Scientist: The binder covers a face of the target made of strands and neighbouring loops, with aromatic side chains among charged ones. The target is a bacterial cold shock domain-containing protein: MSKAKGSVKWFSRLKGYGFINPEDGGQEVFVHYTAIEGEGYRNLYEGDTVEYELVDRGRGPQAQNVTTRRSYSPESQ

The binder is a nanobody, numbered sequentially along its chain, and it starts as: EVQLLESGGGLVQAGDSLRLSCAASGRAVSTYDMGWFRQAPGKEREFVAAIIAGRDFTYYADSVKGRFTISRDNAKNTVYLQMNSLKPEDTAIYYCAAFDFAALFLDDFGEESGYWGQGTQVTVSS

Computed backbone of the complex, before any changes:
Amino acid sequence: MSKAKGSVKWFSRLKGYGFINPEDGGQEVFVHYTAIEGEGYRNLYEGDTVEYELVDRGRGPQAQNVTTRRSYSPESQ
Amino acid sequence: EVQLLESGGGLVQAGDSLRLSCAASGRAVSTYDMGWFRQAPGKEREFVAAIIAGRDFTYYADSVKGRFTISRDNAKNTVYLQMNSLKPEDTAIYYCAAFDFAALFLDDFGEESGYWGQGTQVTVSS
């Protein structure tokens, strides 16, 4: 199944969810922290570029298997 | 410990507008995600609209998008549902809820989660 791309509109660490703006436009996509792939803290930041699987269970579009494509951090030198 | 009281329902004609109000106790409107749900006879309760606590963000079911607008007044601790271009299919008991919005997208969402009002009847005749 091909993945969709988008950017994080907002994500609340306290609430554990947020929304993604799809790259191709269209309805904002719900993302729950449990759908974020990876180890450690599962969080997203406004403006992060993400890839995700689009799913809709009858209550609107929702993201699964969300991965972030965060830029290189220069302080790690 | 949260009490919710809906008002503003009634009998109207197709194409009319109605505004529902939900008066809340405590600080519910600023503390909880607030929403409207509806239940037509013989059907399950369905989501209509939500407004997220602490954010200027609203979310709507596809069937009402463009016709309904949820809003809140934190000073009055009240949530509103403006319903325009009403159709007979909108006939239902409308419930106000103080709840966790994420639960809508999780399989464990149920009517026992959150705080609910007693409901207000909206009837739209053709």

How are substitutions judged?

Colleague: Each is compared with the working design, the best so far. All structures and effects come from computer predictions, not measurements.

Scientist: What happens on changing aspartate 107 to tryptophan, in CDR3?

Colleague: Predicted binding is unchanged. Asp107 forms a salt bridge with the target's Arg57, while tryptophan finds no lasting partner. That bridge seems dispensable, and the starting sequence remains the working design.

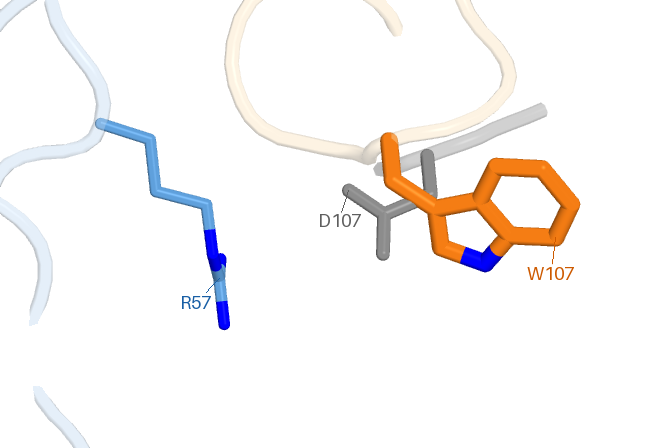
Aspartate 107 to tryptophan near the target's Arg57, with the old side chain gray, the new one orange and target residues blue. Only one of the repeated predictions is pictured each time, with dashes for its possible hydrogen bonds; the text counts only contacts that most of the models share.

Scientist: And arginine 55 to lysine, in CDR2?

Colleague: It performs about the same in silico. Both long, positive side chains lie against the target's Trp10. The binder's Asp107 loses its salt bridge, again at no evident cost. Arginine stays.

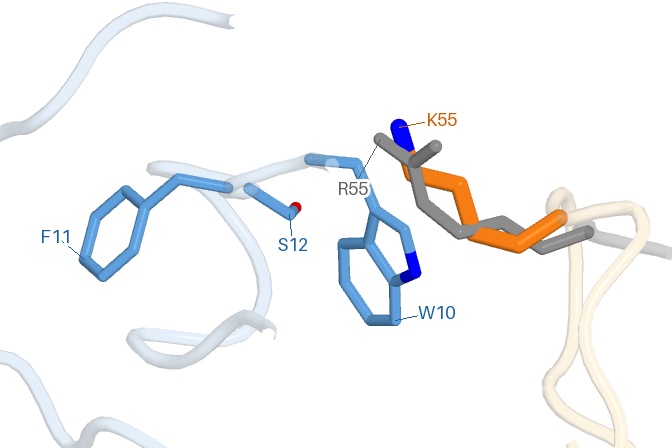
Arginine 55 to lysine, with the target's Trp10, Phe11 and Ser12.

Scientist: What about isoleucine 52 to valine, also in CDR2?

Colleague: Predicted binding holds level. Isoleucine rests against the target's Lys15, and the smaller valine touches Trp10 too. The binder's Tyr59 and Phe105 gain contact with the target's Gln27 and Phe19, respectively, but the extra contacts bring no advantage, so isoleucine stays.

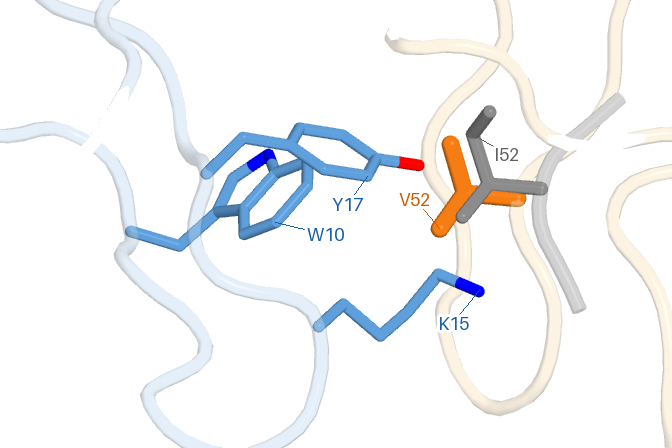
Isoleucine 52 to valine, with the target's Trp10, Lys15 and Tyr17.

Scientist: How does phenylalanine 105 to leucine fare, in CDR3?

Colleague: It underperforms in silico. The ring lies against the target's Phe30, Gly60 and Gln62. Leucine keeps Phe30 and makes a backbone hydrogen bond to Gln62, but loses Gly60, while the binder's Ile52 leaves the target's Lys15. A broad, flat side chain probably fills this site better, and phenylalanine stays.

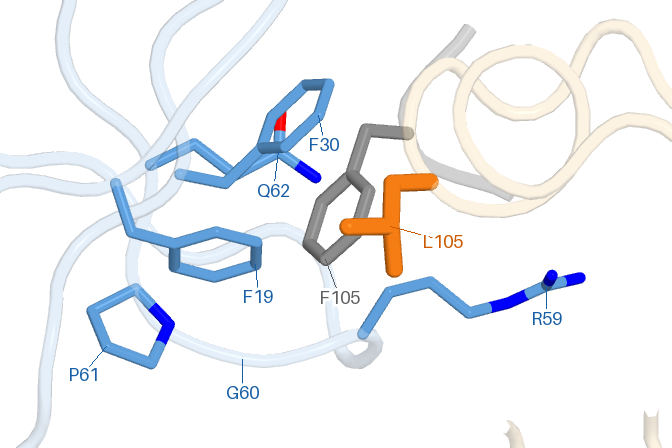
Phenylalanine 105 to leucine, with the target's Phe19, Phe30, Gly60 and Gln62.

Scientist: What does alanine 53 to leucine do in CDR2?

Colleague: It leaves predicted binding much as it is. Alanine only grazes the target's Lys15, whereas the leucine design makes a backbone hydrogen bond to it. Contacts also appear elsewhere, including a salt bridge from the binder's Lys65 to the target's Glu28. The larger side chain seems tolerated without helping, and is not kept.

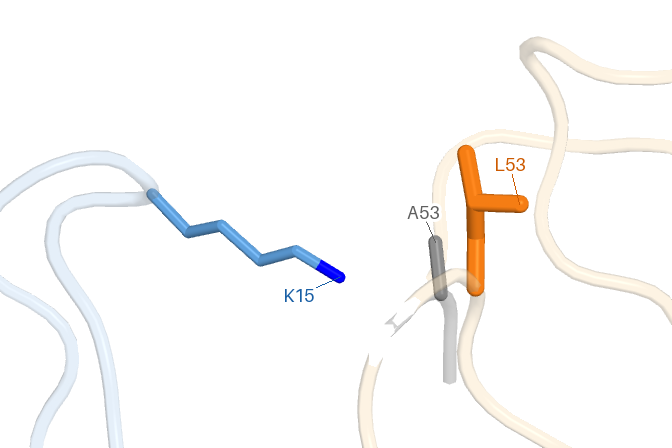
Alanine 53 to leucine, beside the target's Lys15.

Scientist: And aspartate 33 to phenylalanine, in CDR1?

Colleague: Predicted binding is sharply reduced. Aspartate makes a salt bridge with the target's Lys15 and a hydrogen bond to Tyr17. With phenylalanine, the binder cannot be placed reliably on the target. A bulky nonpolar ring can supply neither bond, which suggests Asp33 is a polar anchor. It stays.

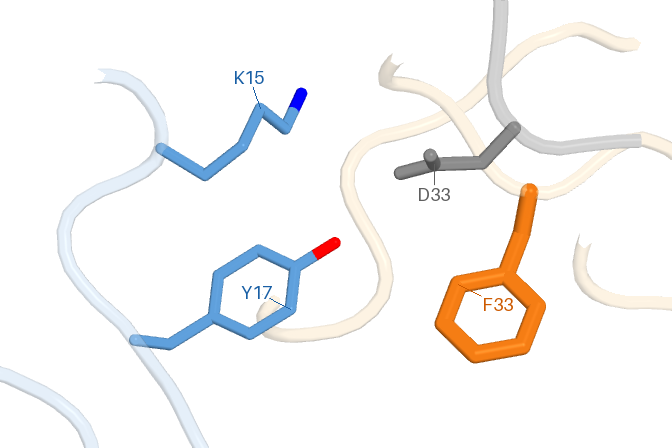
Aspartate 33 to phenylalanine, with the target's Lys15 and Tyr17.

Scientist: What about arginine 55 to valine?

Colleague: That design is predicted to bind more tightly. Valine keeps arginine's contact with the target's Trp10 and adds Lys15. The binder's Lys65 also pairs with the target's Glu28, and its Phe105 reaches the target's Phe19. A compact nonpolar group may suit this spot better than a positive charge near Lys15. Val55 enters the working design.

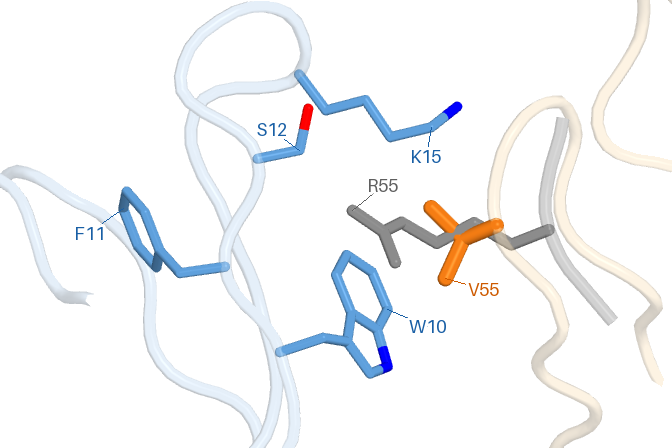
Arginine 55 to valine, with the target's Trp10 and Lys15.

Scientist: How about phenylalanine 57 to leucine, in CDR2?

Colleague: Predicted binding is weaker. The ring spans the target's Lys9, Trp10 and Phe19, and leucine holds the aromatic pair but misses Lys9. The binder's Phe105 also loses the target's Phe19, despite gains elsewhere in CDR3. Leucine probably covers too little surface, so phenylalanine stays.

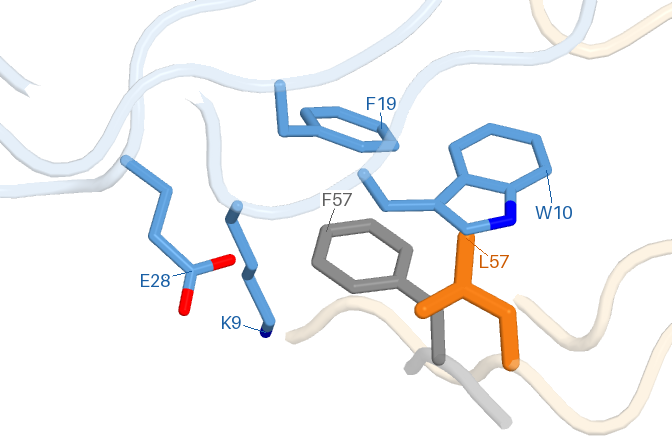
Phenylalanine 57 to leucine, with the target's Lys9, Trp10 and Phe19.

Scientist: And phenylalanine 101 to methionine, in CDR3?

Colleague: It outperforms the working design in silico. Both side chains meet the target's Tyr17 and Phe19, and the binder's Phe57 now also reaches the target's Glu28. Methionine may fit against those rings more easily, though the contacts hardly explain the gain. Met101 is carried forward with Val55.

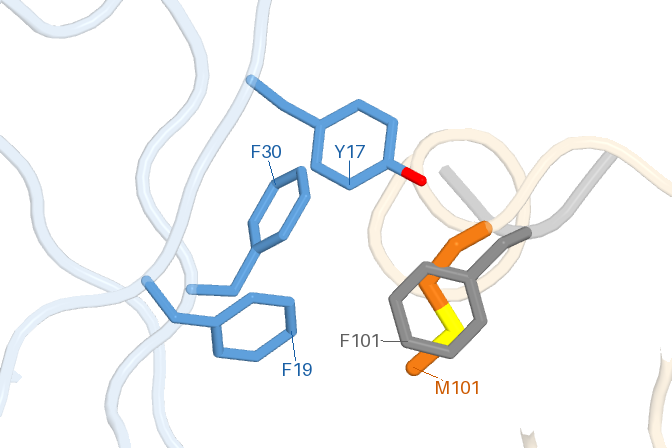
Phenylalanine 101 to methionine, with the target's Tyr17, Phe19 and Phe30.

Scientist: What follows from valine 55 to aspartate?

Colleague: Predicted binding is much weaker. Aspartate still touches the target's Trp10, as valine does, but the binder's Phe57 and Ala102 lose the target's Glu28 and Phe30, respectively. Holding a short, negative side chain against tryptophan probably costs it favorable hydration, and no salt bridge to the target's Lys15 appears in return. Valine stays.

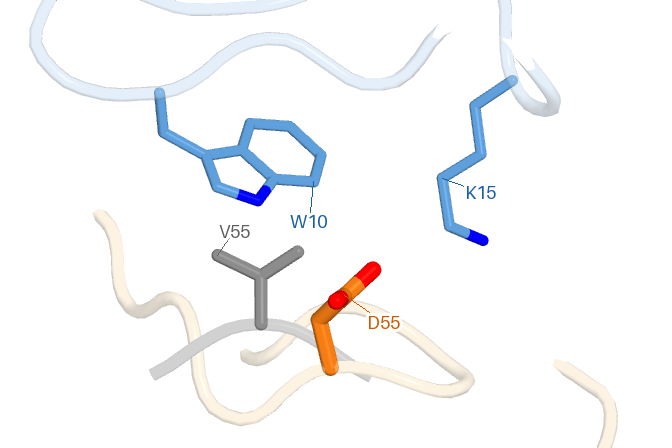
Valine 55 to aspartate, with the target's Trp10 and Lys15.

Scientist: And tyrosine 59 to histidine, in CDR2?

Colleague: This design is predicted to bind more weakly. Tyrosine lies against the target's Phe19, Gln27 and Glu28, hydrogen bonding to Gln27. Histidine loses Gln27 and bonds to Glu28 instead, while the binder's Ala53, Val55 and Phe57 each give up contact. The shorter ring may shift the whole loop, and tyrosine is retained.

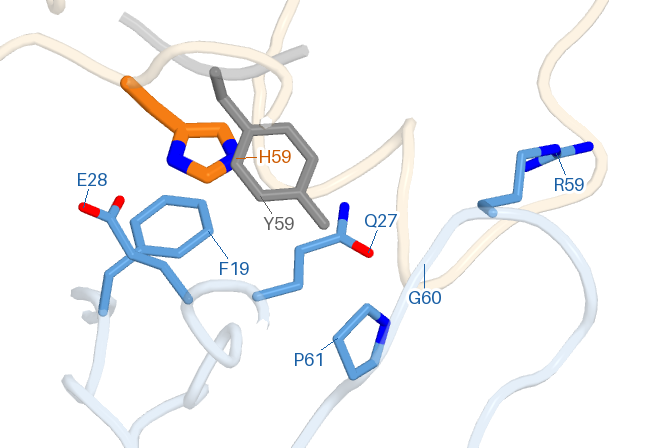
Tyrosine 59 to histidine, with the target's Phe19, Gln27 and Glu28.

Scientist: What about phenylalanine 109 to glutamate, in CDR3?

Colleague: There is no real change in predicted binding. Phenylalanine touches the target's Arg59, while glutamate makes no persistent contact, even with that opposite charge on offer. This side chain appears to matter little, and the substitution is not adopted.

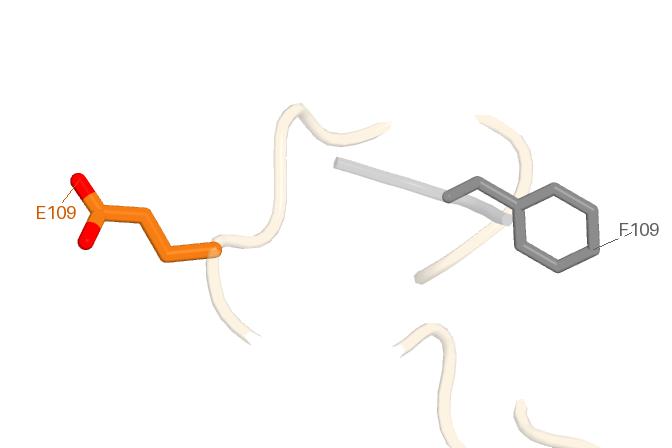
Phenylalanine 109 to glutamate, with the old binder laid onto the new pose and no target residue close enough to draw.

Scientist: How does phenylalanine 105 to isoleucine do?

Colleague: Predicted binding is reduced. The ring now covers the target's Phe19, Phe30, Gly60 and Gln62, whereas isoleucine reaches only Phe30 and Gln62. The binder's Leu104 also stops packing against the target's Arg59. Being hydrophobic is apparently not enough here, so phenylalanine stays.

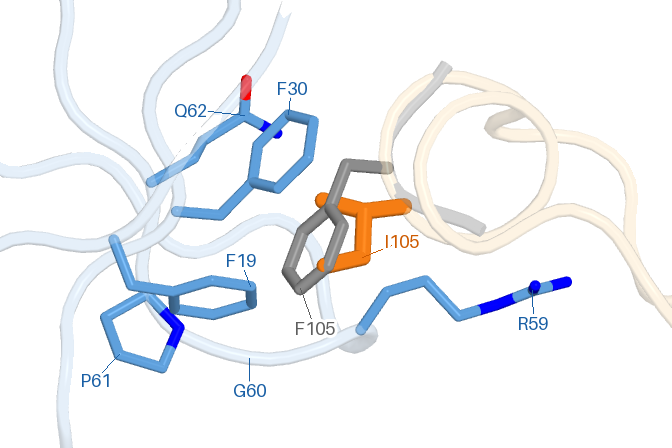
Phenylalanine 105 to isoleucine, with the target's Phe19, Phe30, Gly60 and Gln62.

Scientist: And phenylalanine 105 to leucine, now with Val55 and Met101 present?

Colleague: It underperforms by a wide margin in silico. Leucine touches the target's Phe30 and Arg59 and makes a backbone hydrogen bond to Gln62, but gives up Phe19 and Gly60. The binder's Met101 and Ala102 lose the target's Tyr17 and Phe30, respectively. The ring may help seat the rest of CDR3, and it is kept.

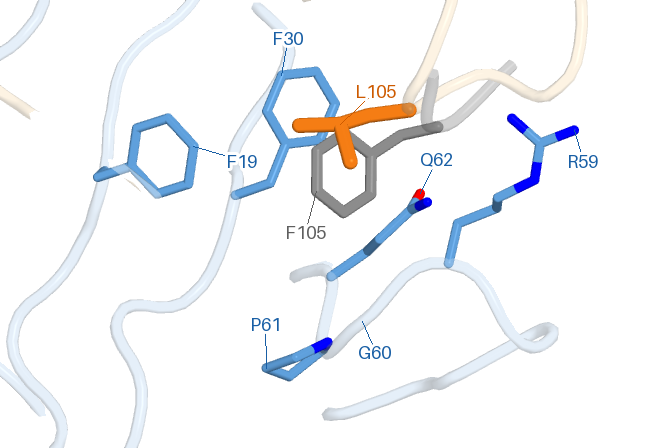
Phenylalanine 105 to leucine, with the target's Phe19, Phe30, Arg59, Gly60 and Gln62.

Scientist: What about phenylalanine 57 to isoleucine?

Colleague: Weaker binding is predicted. Of the ring's target partners, Lys9, Trp10, Phe19 and Glu28, isoleucine keeps only Trp10. The binder's neighbouring Thr58 and Tyr59 make new hydrogen bonds, but these do not seem to repay the lost packing. Phenylalanine remains.

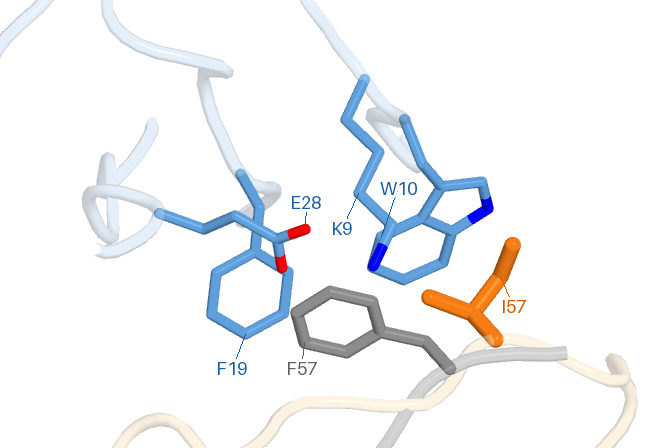
Phenylalanine 57 to isoleucine, with the target's Lys9, Trp10, Phe19 and Glu28.

Scientist: And phenylalanine 57 to leucine, with Met101 in place?

Colleague: It is predicted to bind far more weakly. Leucine holds the target's Trp10 and Phe19 but misses Lys9 and Glu28, and the binder's Tyr59 stops packing against the target's Gln27. The ring's reach again seems to matter, so it stays, though contacts alone don't explain why leucine costs so much.

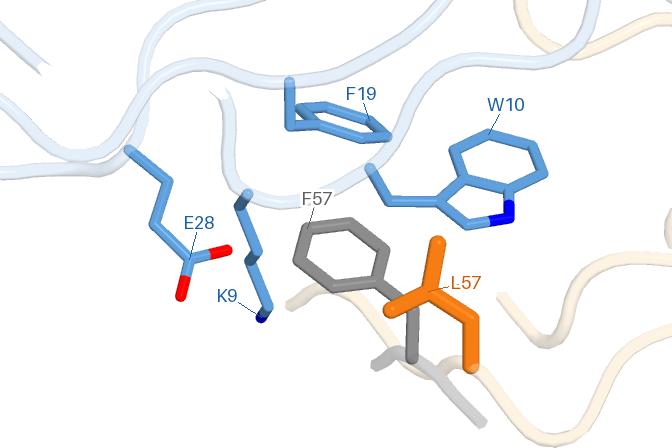
Phenylalanine 57 to leucine, with the target's Lys9, Trp10, Phe19 and Glu28.

Scientist: What does aspartate 107 to glutamate do?

Colleague: Predicted binding is about the same. The salt bridge to the target's Arg57 gives way to a backbone hydrogen bond with its Arg59. As with tryptophan, this position seems permissive. Aspartate stays.

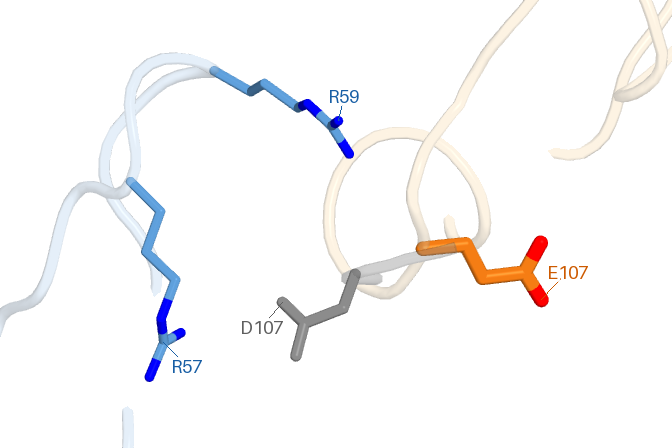
Aspartate 107 to glutamate, with the target's Arg57 and Arg59.

Scientist: And leucine 104 to tyrosine, in CDR3?

Colleague: Predicted binding is improved. Both residues lie against the target's Arg59 and make a backbone hydrogen bond to it, so the contacts don't reveal the cause. An aromatic ring can interact favorably with arginine's flat, positive tip, which is one possible reason. Tyr104 joins the working design.

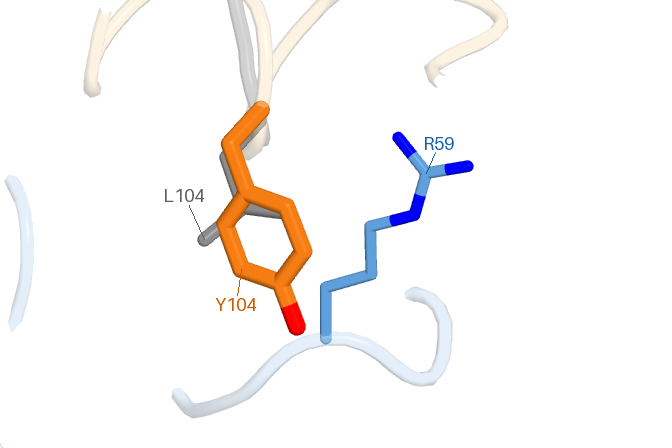
Leucine 104 to tyrosine, beside the target's Arg59.

Scientist: How about methionine 101 to isoleucine?

Colleague: The two perform alike in silico. Each rests against the target's Tyr17, although with isoleucine the binder's Ile52 loses the target's Lys15. Since branched isoleucine does as well, methionine's flexibility is unlikely to be essential; a nonpolar side chain smaller than phenylalanine may be what counts. Methionine stays.

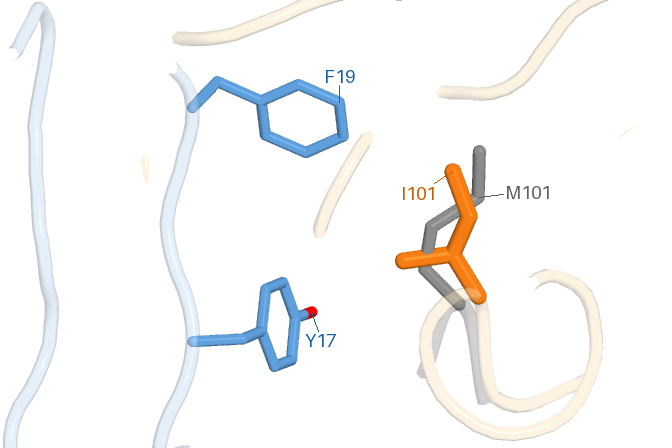
Methionine 101 to isoleucine, with the target's Tyr17 and Phe19.

Scientist: Which design comes out best overall?

Colleague: The one carrying Val55, Met101 and Tyr104. Its predicted binding is much stronger than the starting design's, with moderate confidence in the modelled interface. Its sequence is: EVQLLESGGGLVQAGDSLRLSCAASGRAVSTYDMGWFRQAPGKEREFVAAIIAGVDFTYYADSVKGRFTISRDNAKNTVYLQMNSLKPEDTAIYYCAAFDMAAYFLDDFGEESGYWGQGTQVTVSS

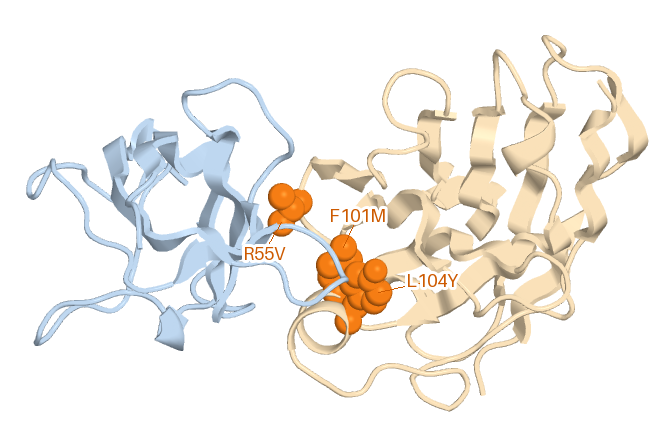
The whole final complex, with the target pale blue, the binder pale orange and the side chains that differ from the start as orange spheres.

Scientist: So what does this target want from a binder?

Colleague: The predictions favor broad rings over its exposed aromatic face: the binder's Phe57 on the target's Trp10 and Phe19, its Phe105 on the target's Phe19 and Phe30, and its Tyr59 reaching the target's Gln27. They favor Asp33 as a polar anchor for the target's Lys15 and Tyr17. Elsewhere on the binder, they prefer small, nonpolar valine at 55 against the target's Trp10, methionine or isoleucine at 101 against the target's Tyr17, and tyrosine at 104 beside the target's Arg59.

Binder positions 52, 53, 107 and 109 tolerate the substitutions tried, and extra contacts alone do not assure a predicted gain. The changes to avoid, on these predictions, are leucine or isoleucine at 57 or 105, histidine at 59, a negative charge at 55, and a bulky nonpolar ring in place of Asp33.